# Fitting a minibinder to a Rieske domain

How can a small helical protein grip a surface that mixes aromatic rings, exposed backbone and charged side chains? Rings favor close nonpolar packing, yet any polar group buried along with them needs a new partner. This is the problem posed by a patch of loops and strands on our target, a Rieske domain-containing protein from Actinomycetes. All structures and outcomes here are computed, and none has been measured.

Target sequence: MIGRRTGSDVLRPLGEHEVLVTAGGRHIVVPAACPHRGGRLRYGYVDEKRLRITCPLHFATFDLCTGERVAGPDCAALPVREAE

Starting binder, 94 residues: HFNIEKEAKKLLEEAKKEAKKNGLEHLIDIYEDLGVEEIPESEYEELLKKHIEFFKDAVKDKNISKKRREQIIKMSILFAKNLLKVLKKLKKKQ

Modelled complex:
Amino acid sequence: MIGRRTGSDVLRPLGEHEVLVTAGGRHIVVPAACPHRGGRLRYGYVDEKRLRITCPLHFATFDLCTGERVAGPDCAALPVREAE
Amino acid sequence: HFNIEKEAKKLLEEAKKEAKKNGLEHLIDIYEDLGVEEIPESEYEELLKKHIEFFKDAVKDKNISKKRREQIIKMSILFAKNLLKVLKKLKKKQ
């Protein structure tokens, strides 16, 4: 029985400048600072079904597969990479 | 007329109540810097309204997971605390 780990964090810091997002069976690395105005993505919100991350400051929302902004204020894409 | 400080305090208290209701009391005393002080003051009202709406929608949604509910409660507490801290600093500079 695998049982989902209740202590697993969806957003986990990887050192000072990166965050590991664990969602939808994927492990995606993003910068800790939102491209818009440096909001702390560590404390944001992840929609696991749509694989999106939302910054807690201005609600800039990015596709975790492509890094494209899908909602919120105009800003650069979020650099994303698959972990490994 | 929208009072930013009053509404931020209200959000904080409602988010703390929701934390207690869900067995998440450890969230009540947390603080982390979200970067709110880097935001122009002119944007505070709009941001707070979005956080209030996001929190209220999450509380009403009976289908969200426990992890998503915890994330939203945590985010609401942290944002409200950050905003109140910045507002307190601005009042002292007057």

At the start, a binder loop lies against target Y43, P56, L57 and H58. Helix 2 meets target Y45, P56, H58 and F59, while helix 3 covers target Y43, G44, Y45, P56 and F59. Mutations are always in the binder, and each variant is compared with the reference, the best design so far.

## 1. K88E

Is the K88E variant a weaker or stronger partner for the target?

Prediction: Apparently neither. Position 88 in helix 3 has no lasting target contact as lysine or glutamate, which probably explains why reversing its charge matters so little. The starting design remains the reference.

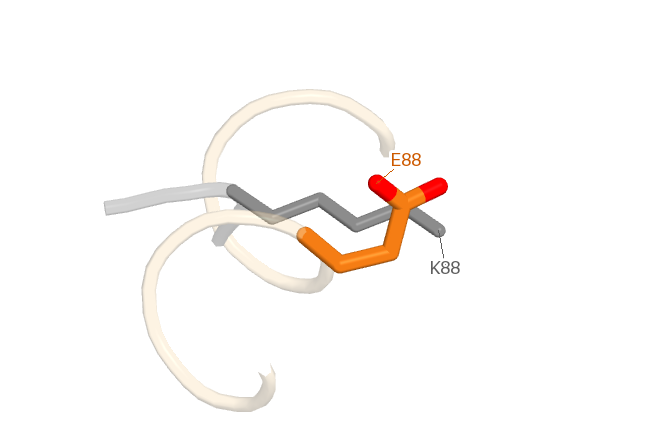
K88E is shown with the old side chain gray and the new one orange; target residues, blue in other close-ups, are too distant to appear. Dashes in these pictures mark polar contacts in a single prediction; the text follows the consensus of the predictions, so the two can differ.

## 2. L47T, F54Q, I64L and M75W

Are L47T, F54Q, I64L and M75W together likely to harm binding?

Prediction: No, they are likely beneficial, and this variant becomes the reference. In helix 3, methionine 75 touches target G44, P56 and F59. Tryptophan keeps these partners, adds target Y45, T54 and C55, and hydrogen-bonds to the backbone of target Y43. A broad ring with an NH donor seems well suited to this mixed surface.

In helix 2, T47 retains leucine's contact with target H58 and adds a hydrogen bond to it. Q54 stays against target F59 but loses phenylalanine's contact with target Y45. Loop position 64 has no steady contact either way.

Elsewhere, binder L34 and H51 gain hydrogen bonds to the backbone of target R40 and L57, respectively, and binder K67 meets target Y45. Binder E43 and R68 lose their respective hydrogen bonds to target H58 and Y45, and binder K50 leaves target F59. This variant alone cannot assign credit to any one mutation.

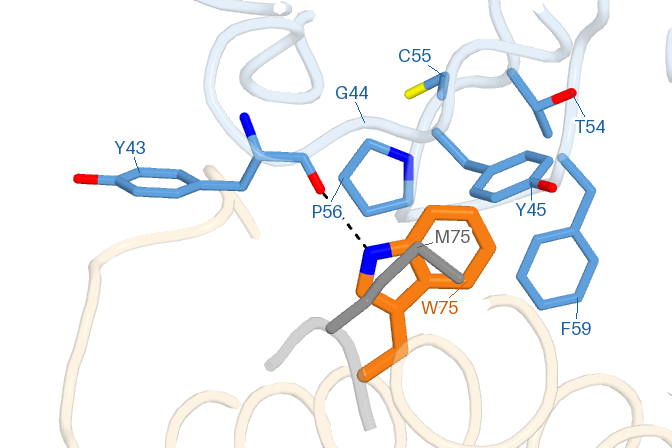
M75W is shown with target Y43, G44, Y45, T54, C55, P56 and F59.

## 3. R68L

Would R68L be a step backward for this binder?

Prediction: No, it is a large step forward, and L68 joins the reference. Both side chains rest against target Y45 from helix 3, but arginine has already lost its hydrogen bond there. Leucine may cover the ring without the cost of partly burying a charge. The only other change is that binder W75 loses touch with target C55, so contacts alone do not explain the size of the gain.

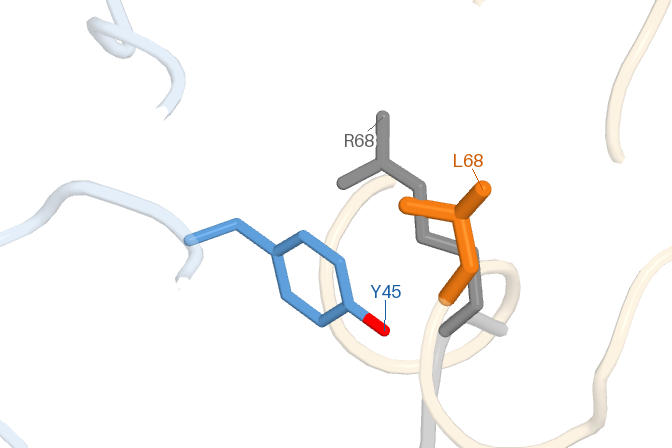
R68L is shown beside target Y45.

## 4. F79I

Does F79I reduce binding to the target?

Prediction: No, it increases modelled binding, and I79 is carried forward. Phenylalanine in helix 3 presses against target L57, whereas isoleucine only grazes it. Meanwhile, binder K50 gains contact with target H58. The smaller side chain may let its neighbors settle more comfortably.

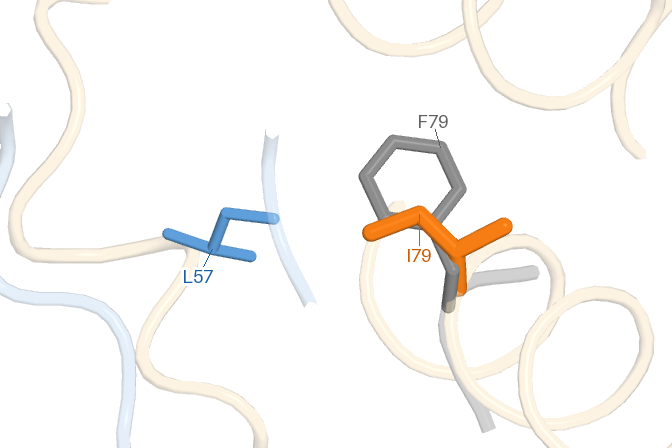
F79I is shown beside target L57.

## 5. K74W

Would K74W make the binder hold the target any differently from the reference?

Prediction: No, essentially no differently. In the reference, K74 of helix 3 has no steady partner. Tryptophan reaches target I2, outside the main patch, without evident benefit, so K74 stays.

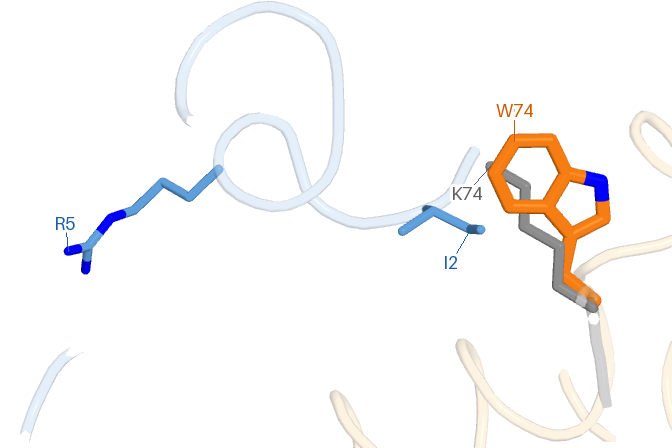
K74W is shown with target I2 and R5.

## 6. E38T, P40A, K50R and K67L

Is the interaction likely to be reinforced by E38T, P40A, K50R and K67L?

Prediction: No, it is likely to be badly undermined, and none is kept. E38T in the loop gives up a salt bridge to target R40 and only brushes target R37 and G38. K67L in helix 3 loses both a salt bridge to target E48 and packing against target Y45.

P40A removes the loop's faint contact at that position with target R37. K50R in helix 2 trades packing against target H58 for glancing contacts with target H58, G72 and P73. The lost charge pairs are plausible causes, but their effects are not isolated.

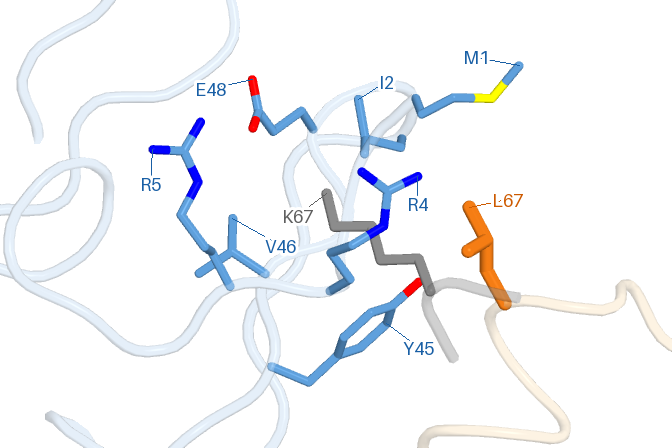
K67L is shown with nearby target residues, including Y45, V46 and E48.

## 7. E43V

Is the E43V variant a weaker or stronger partner for the target?

Prediction: Much weaker, it appears. In the reference, E43 of helix 2 lies against target R37 and forms a salt bridge with it. Valine, short and uncharged, scarcely reaches target R37 and H58. The charge pair probably matters, and E43 stays.

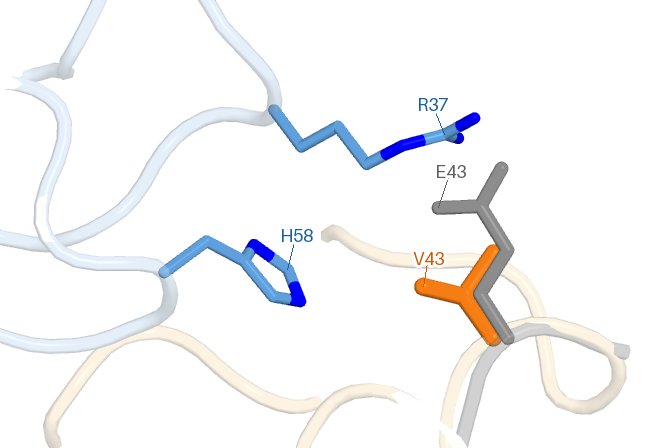
E43V is shown with target R37 and H58.

## 8. L34Y, H51Y, K67Q and W75M

Are L34Y, H51Y, K67Q and W75M likely to harm binding?

Prediction: Yes, they are likely very harmful, and the reference stands. The variant cannot be placed reliably on the target, so only the old contacts offer clues. Loop residue L34 nestles against target Y43 and P56, while H51 in helix 2 hydrogen-bonds to the backbone of target P56 and L57. Tyrosines may crowd these sites. In helix 3, glutamine lacks the charge of K67 and methionine lacks the ring of W75. Any of these changes could contribute.

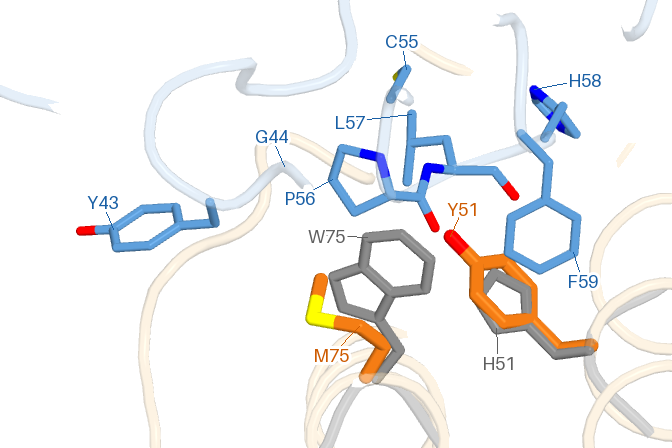
W75M and H51Y are laid onto the earlier design's pose near target Y43, P56, L57, H58 and F59.

## 9. P40Q

Would P40Q be a step backward for this binder?

Prediction: Yes, computed binding worsens sharply, and P40 stays. This loop proline only skims target R37, yet the glutamine variant has no dependable bound arrangement. So faint a contact explains little; proline's rigid backbone may instead help shape the loop.

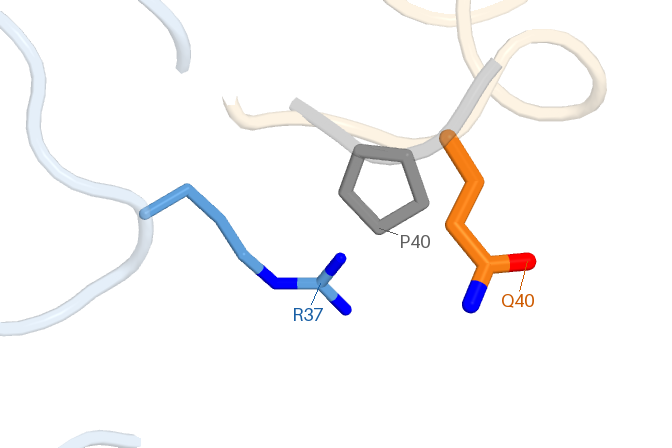
P40Q is shown beside target R37.

## 10. G23E

Does G23E reduce binding to the target?

Prediction: No, modelled binding holds. Neither glycine nor glutamate makes a lasting target contact from this loop position, which apparently tolerates a charged side chain. The reference is unchanged.

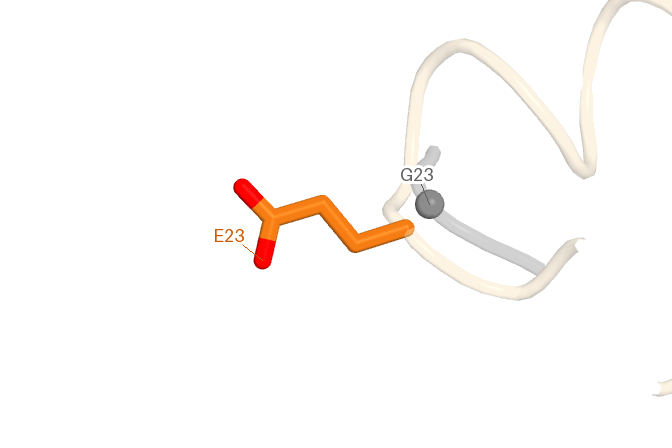
G23E is shown with no target residue near enough to draw.

## 11. T47F, K50V, K67M and W75K

Would T47F, K50V, K67M and W75K change how the binder holds the target?

Prediction: Yes, it is expected to bind far more weakly, and the set is dropped. No reliable placement emerges. In the reference, T47 and K50 of helix 2 both meet target H58; phenylalanine lacks threonine's hydroxyl, and valine lacks lysine's reach. In helix 3, M67 cannot form a salt bridge with target E48, and K75 puts a charge where a ring covers target P56 and F59. The blame cannot be divided among them.

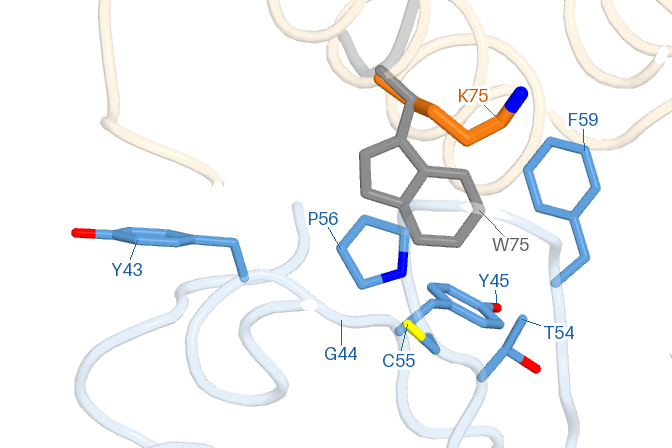
W75K is laid onto the earlier design's pose near target Y43, Y45, P56 and F59.

## 12. H51Y, Q54F, K67D and W75M

Is the interaction likely to be reinforced by H51Y, Q54F, K67D and W75M?

Prediction: No, it is likely to be severely undermined, so the reference stands. The bound arrangement is again uncertain. Binder H51 and W75, which both hydrogen-bond to target backbone, are replaced, and D67 may repel target E48, the partner of the old lysine. Q54F restores the starting residue at a position facing target F59, but its own effect is hidden among the others.

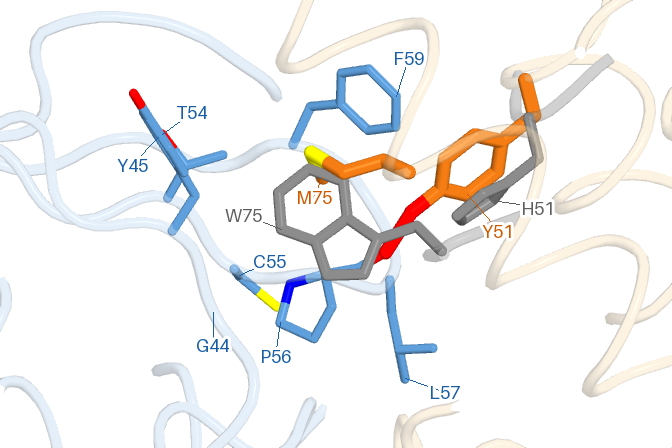
W75M and H51Y are shown with target residues including Y45, P56, L57 and F59.

## 13. Q71F

Is the Q71F variant a weaker or stronger partner for the target?

Prediction: Far weaker, it appears, and Q71 stays. Glutamine in helix 3 lies against target Y45; phenylalanine keeps that contact and adds target G44. These contacts do not explain the loss, though a rigid ring might disturb neighboring side chains. Touching more of the target need not mean fitting it better.

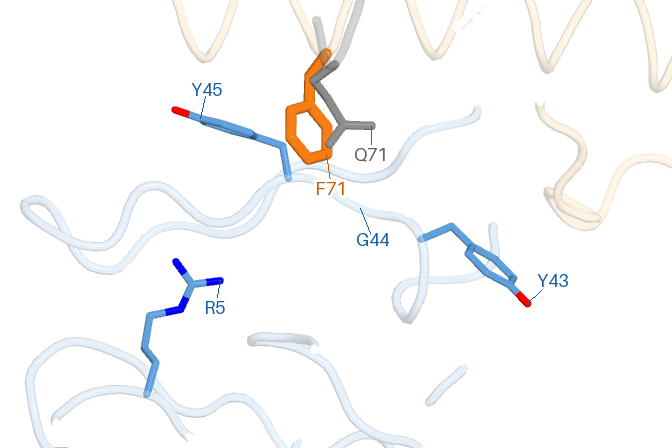
Q71F is shown with target R5, Y43, G44 and Y45.

## 14. K74F

Is K74F likely to harm binding?

Prediction: No, it is likely neutral, and is not adopted. Like tryptophan at this helix 3 position, phenylalanine reaches target I2 where lysine has no steady contact. Both results suggest that this peripheral packing adds little.

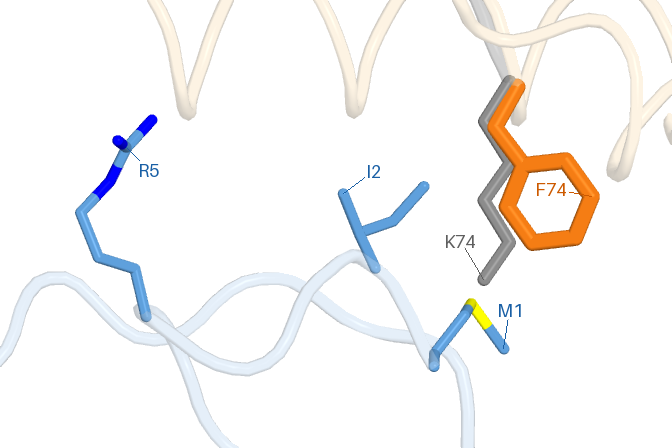
K74F is shown with target M1, I2 and R5.

## 15. W75M

Would W75M alone be a step backward for this binder?

Prediction: Yes, computed binding worsens greatly, and W75 stays. The variant has no trustworthy placement. Methionine can neither donate tryptophan's hydrogen bond to the backbone of target Y43 nor readily match its spread across target G44, Y45, T54, P56 and F59. Although the starting design docks with methionine here, this single reversal indicates that the reference depends on tryptophan. It does not separate the value of the hydrogen bond from that of the packing.

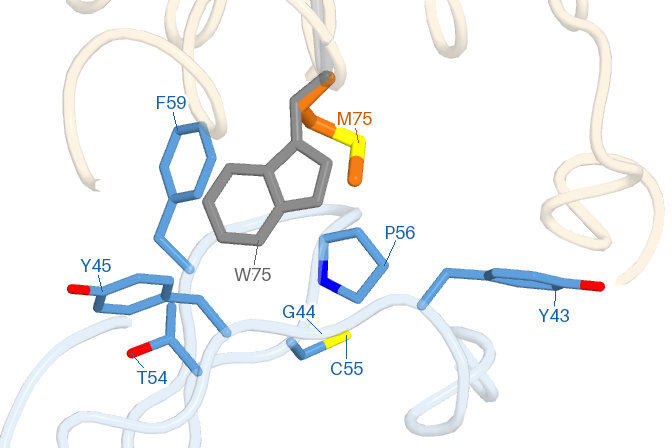
W75M is laid onto the earlier design's pose near target Y43, G44, Y45, P56 and F59.

## 16. G35L

Does G35L reduce binding to the target?

Prediction: Yes, it greatly reduces modelled binding, and G35 stays. This loop glycine lightly touches target G38, R40 and L57, and the leucine variant cannot be positioned with confidence. There may be no room for a bulky side chain, or the loop may need glycine's unusual backbone angles.

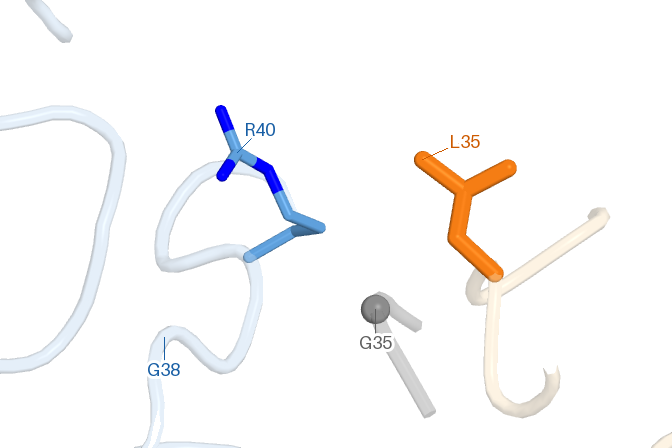
G35L is shown with target G38 and R40.

## 17. E32M

Would E32M make the binder hold the target any differently from the reference?

Prediction: No, essentially no differently, so E32 stays. This loop glutamate hydrogen-bonds to target Y43 in the starting design but simply rests against it in the reference. Methionine does the same, suggesting that the charge is dispensable.

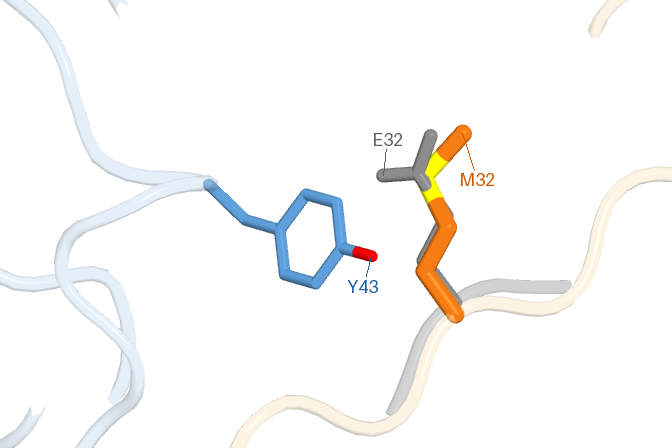
E32M is shown beside target Y43.

## 18. E32Y

Is the interaction likely to be reinforced by E32Y?

Prediction: No, it is likely left as is, and the reference stands. Tyrosine lies against target Y43 just as glutamate does, and pairing the aromatic rings brings no apparent advantage.

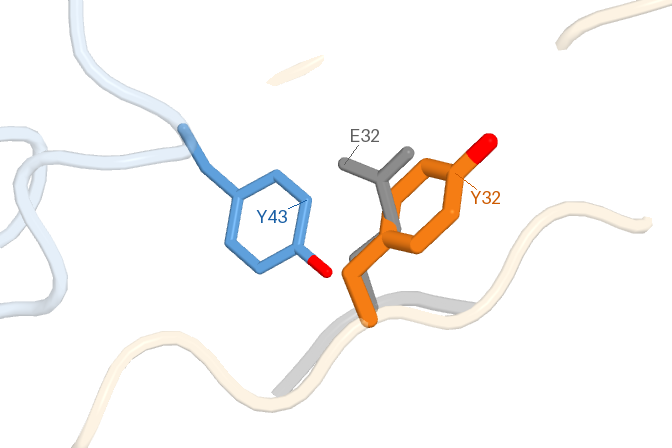
E32Y is shown beside target Y43.

## 19. E32D

Is the E32D variant a weaker or stronger partner for the target?

Prediction: Apparently neither, and E32 is retained. The shorter aspartate still reaches target Y43. This loop contact seems tolerant of changes in both size and charge.

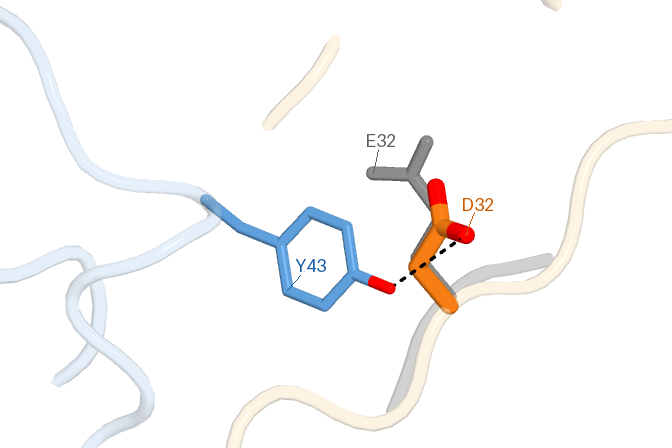
E32D is shown beside target Y43.

## What this target wants from a binder

The best design is variant 4, which carries L47T, F54Q, I64L, R68L, M75W and F79I. It is predicted to bind far better than the start, with a confidently modelled interface.

Final sequence: HFNIEKEAKKLLEEAKKEAKKNGLEHLIDIYEDLGVEEIPESEYEETLKKHIEQFKDAVKDKNLSKKLREQIIKWSILIAKNLLKVLKKLKKKQ

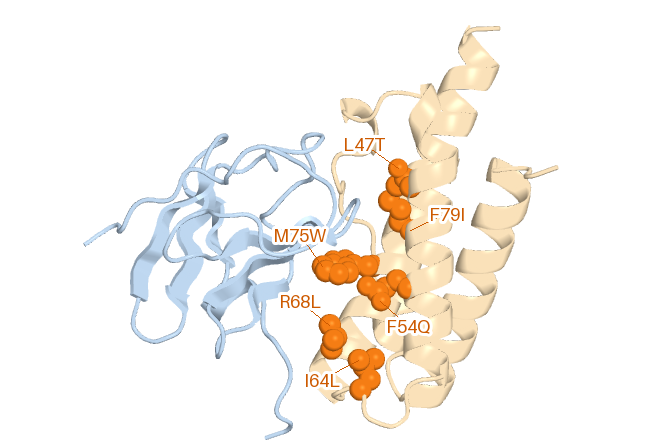
The final complex is shown with the target pale blue, the binder pale orange and side chains that differ from the start as orange spheres.

The predictions favor tryptophan at binder position 75, covering the surface around target Y45, P56 and F59 while hydrogen-bonding to target backbone. They prefer leucine to arginine at 68, against target Y45, and isoleucine to phenylalanine at 79. At 43 they favor an acidic side chain facing target R37.

The favored design also pairs binder E38 with target R40 and binder K67 with target E48. Binder T47 hydrogen-bonds to target H58, and binder H51 to the adjacent target backbone. These positions change only in groups, so their individual worth is less certain.

The predictions argue for keeping binder G35 and P40 in the loop, and for avoiding phenylalanine at 71, valine at 43 and methionine at 75. The substitutions tried at binder positions 23, 32, 74 and 88 make little predicted difference.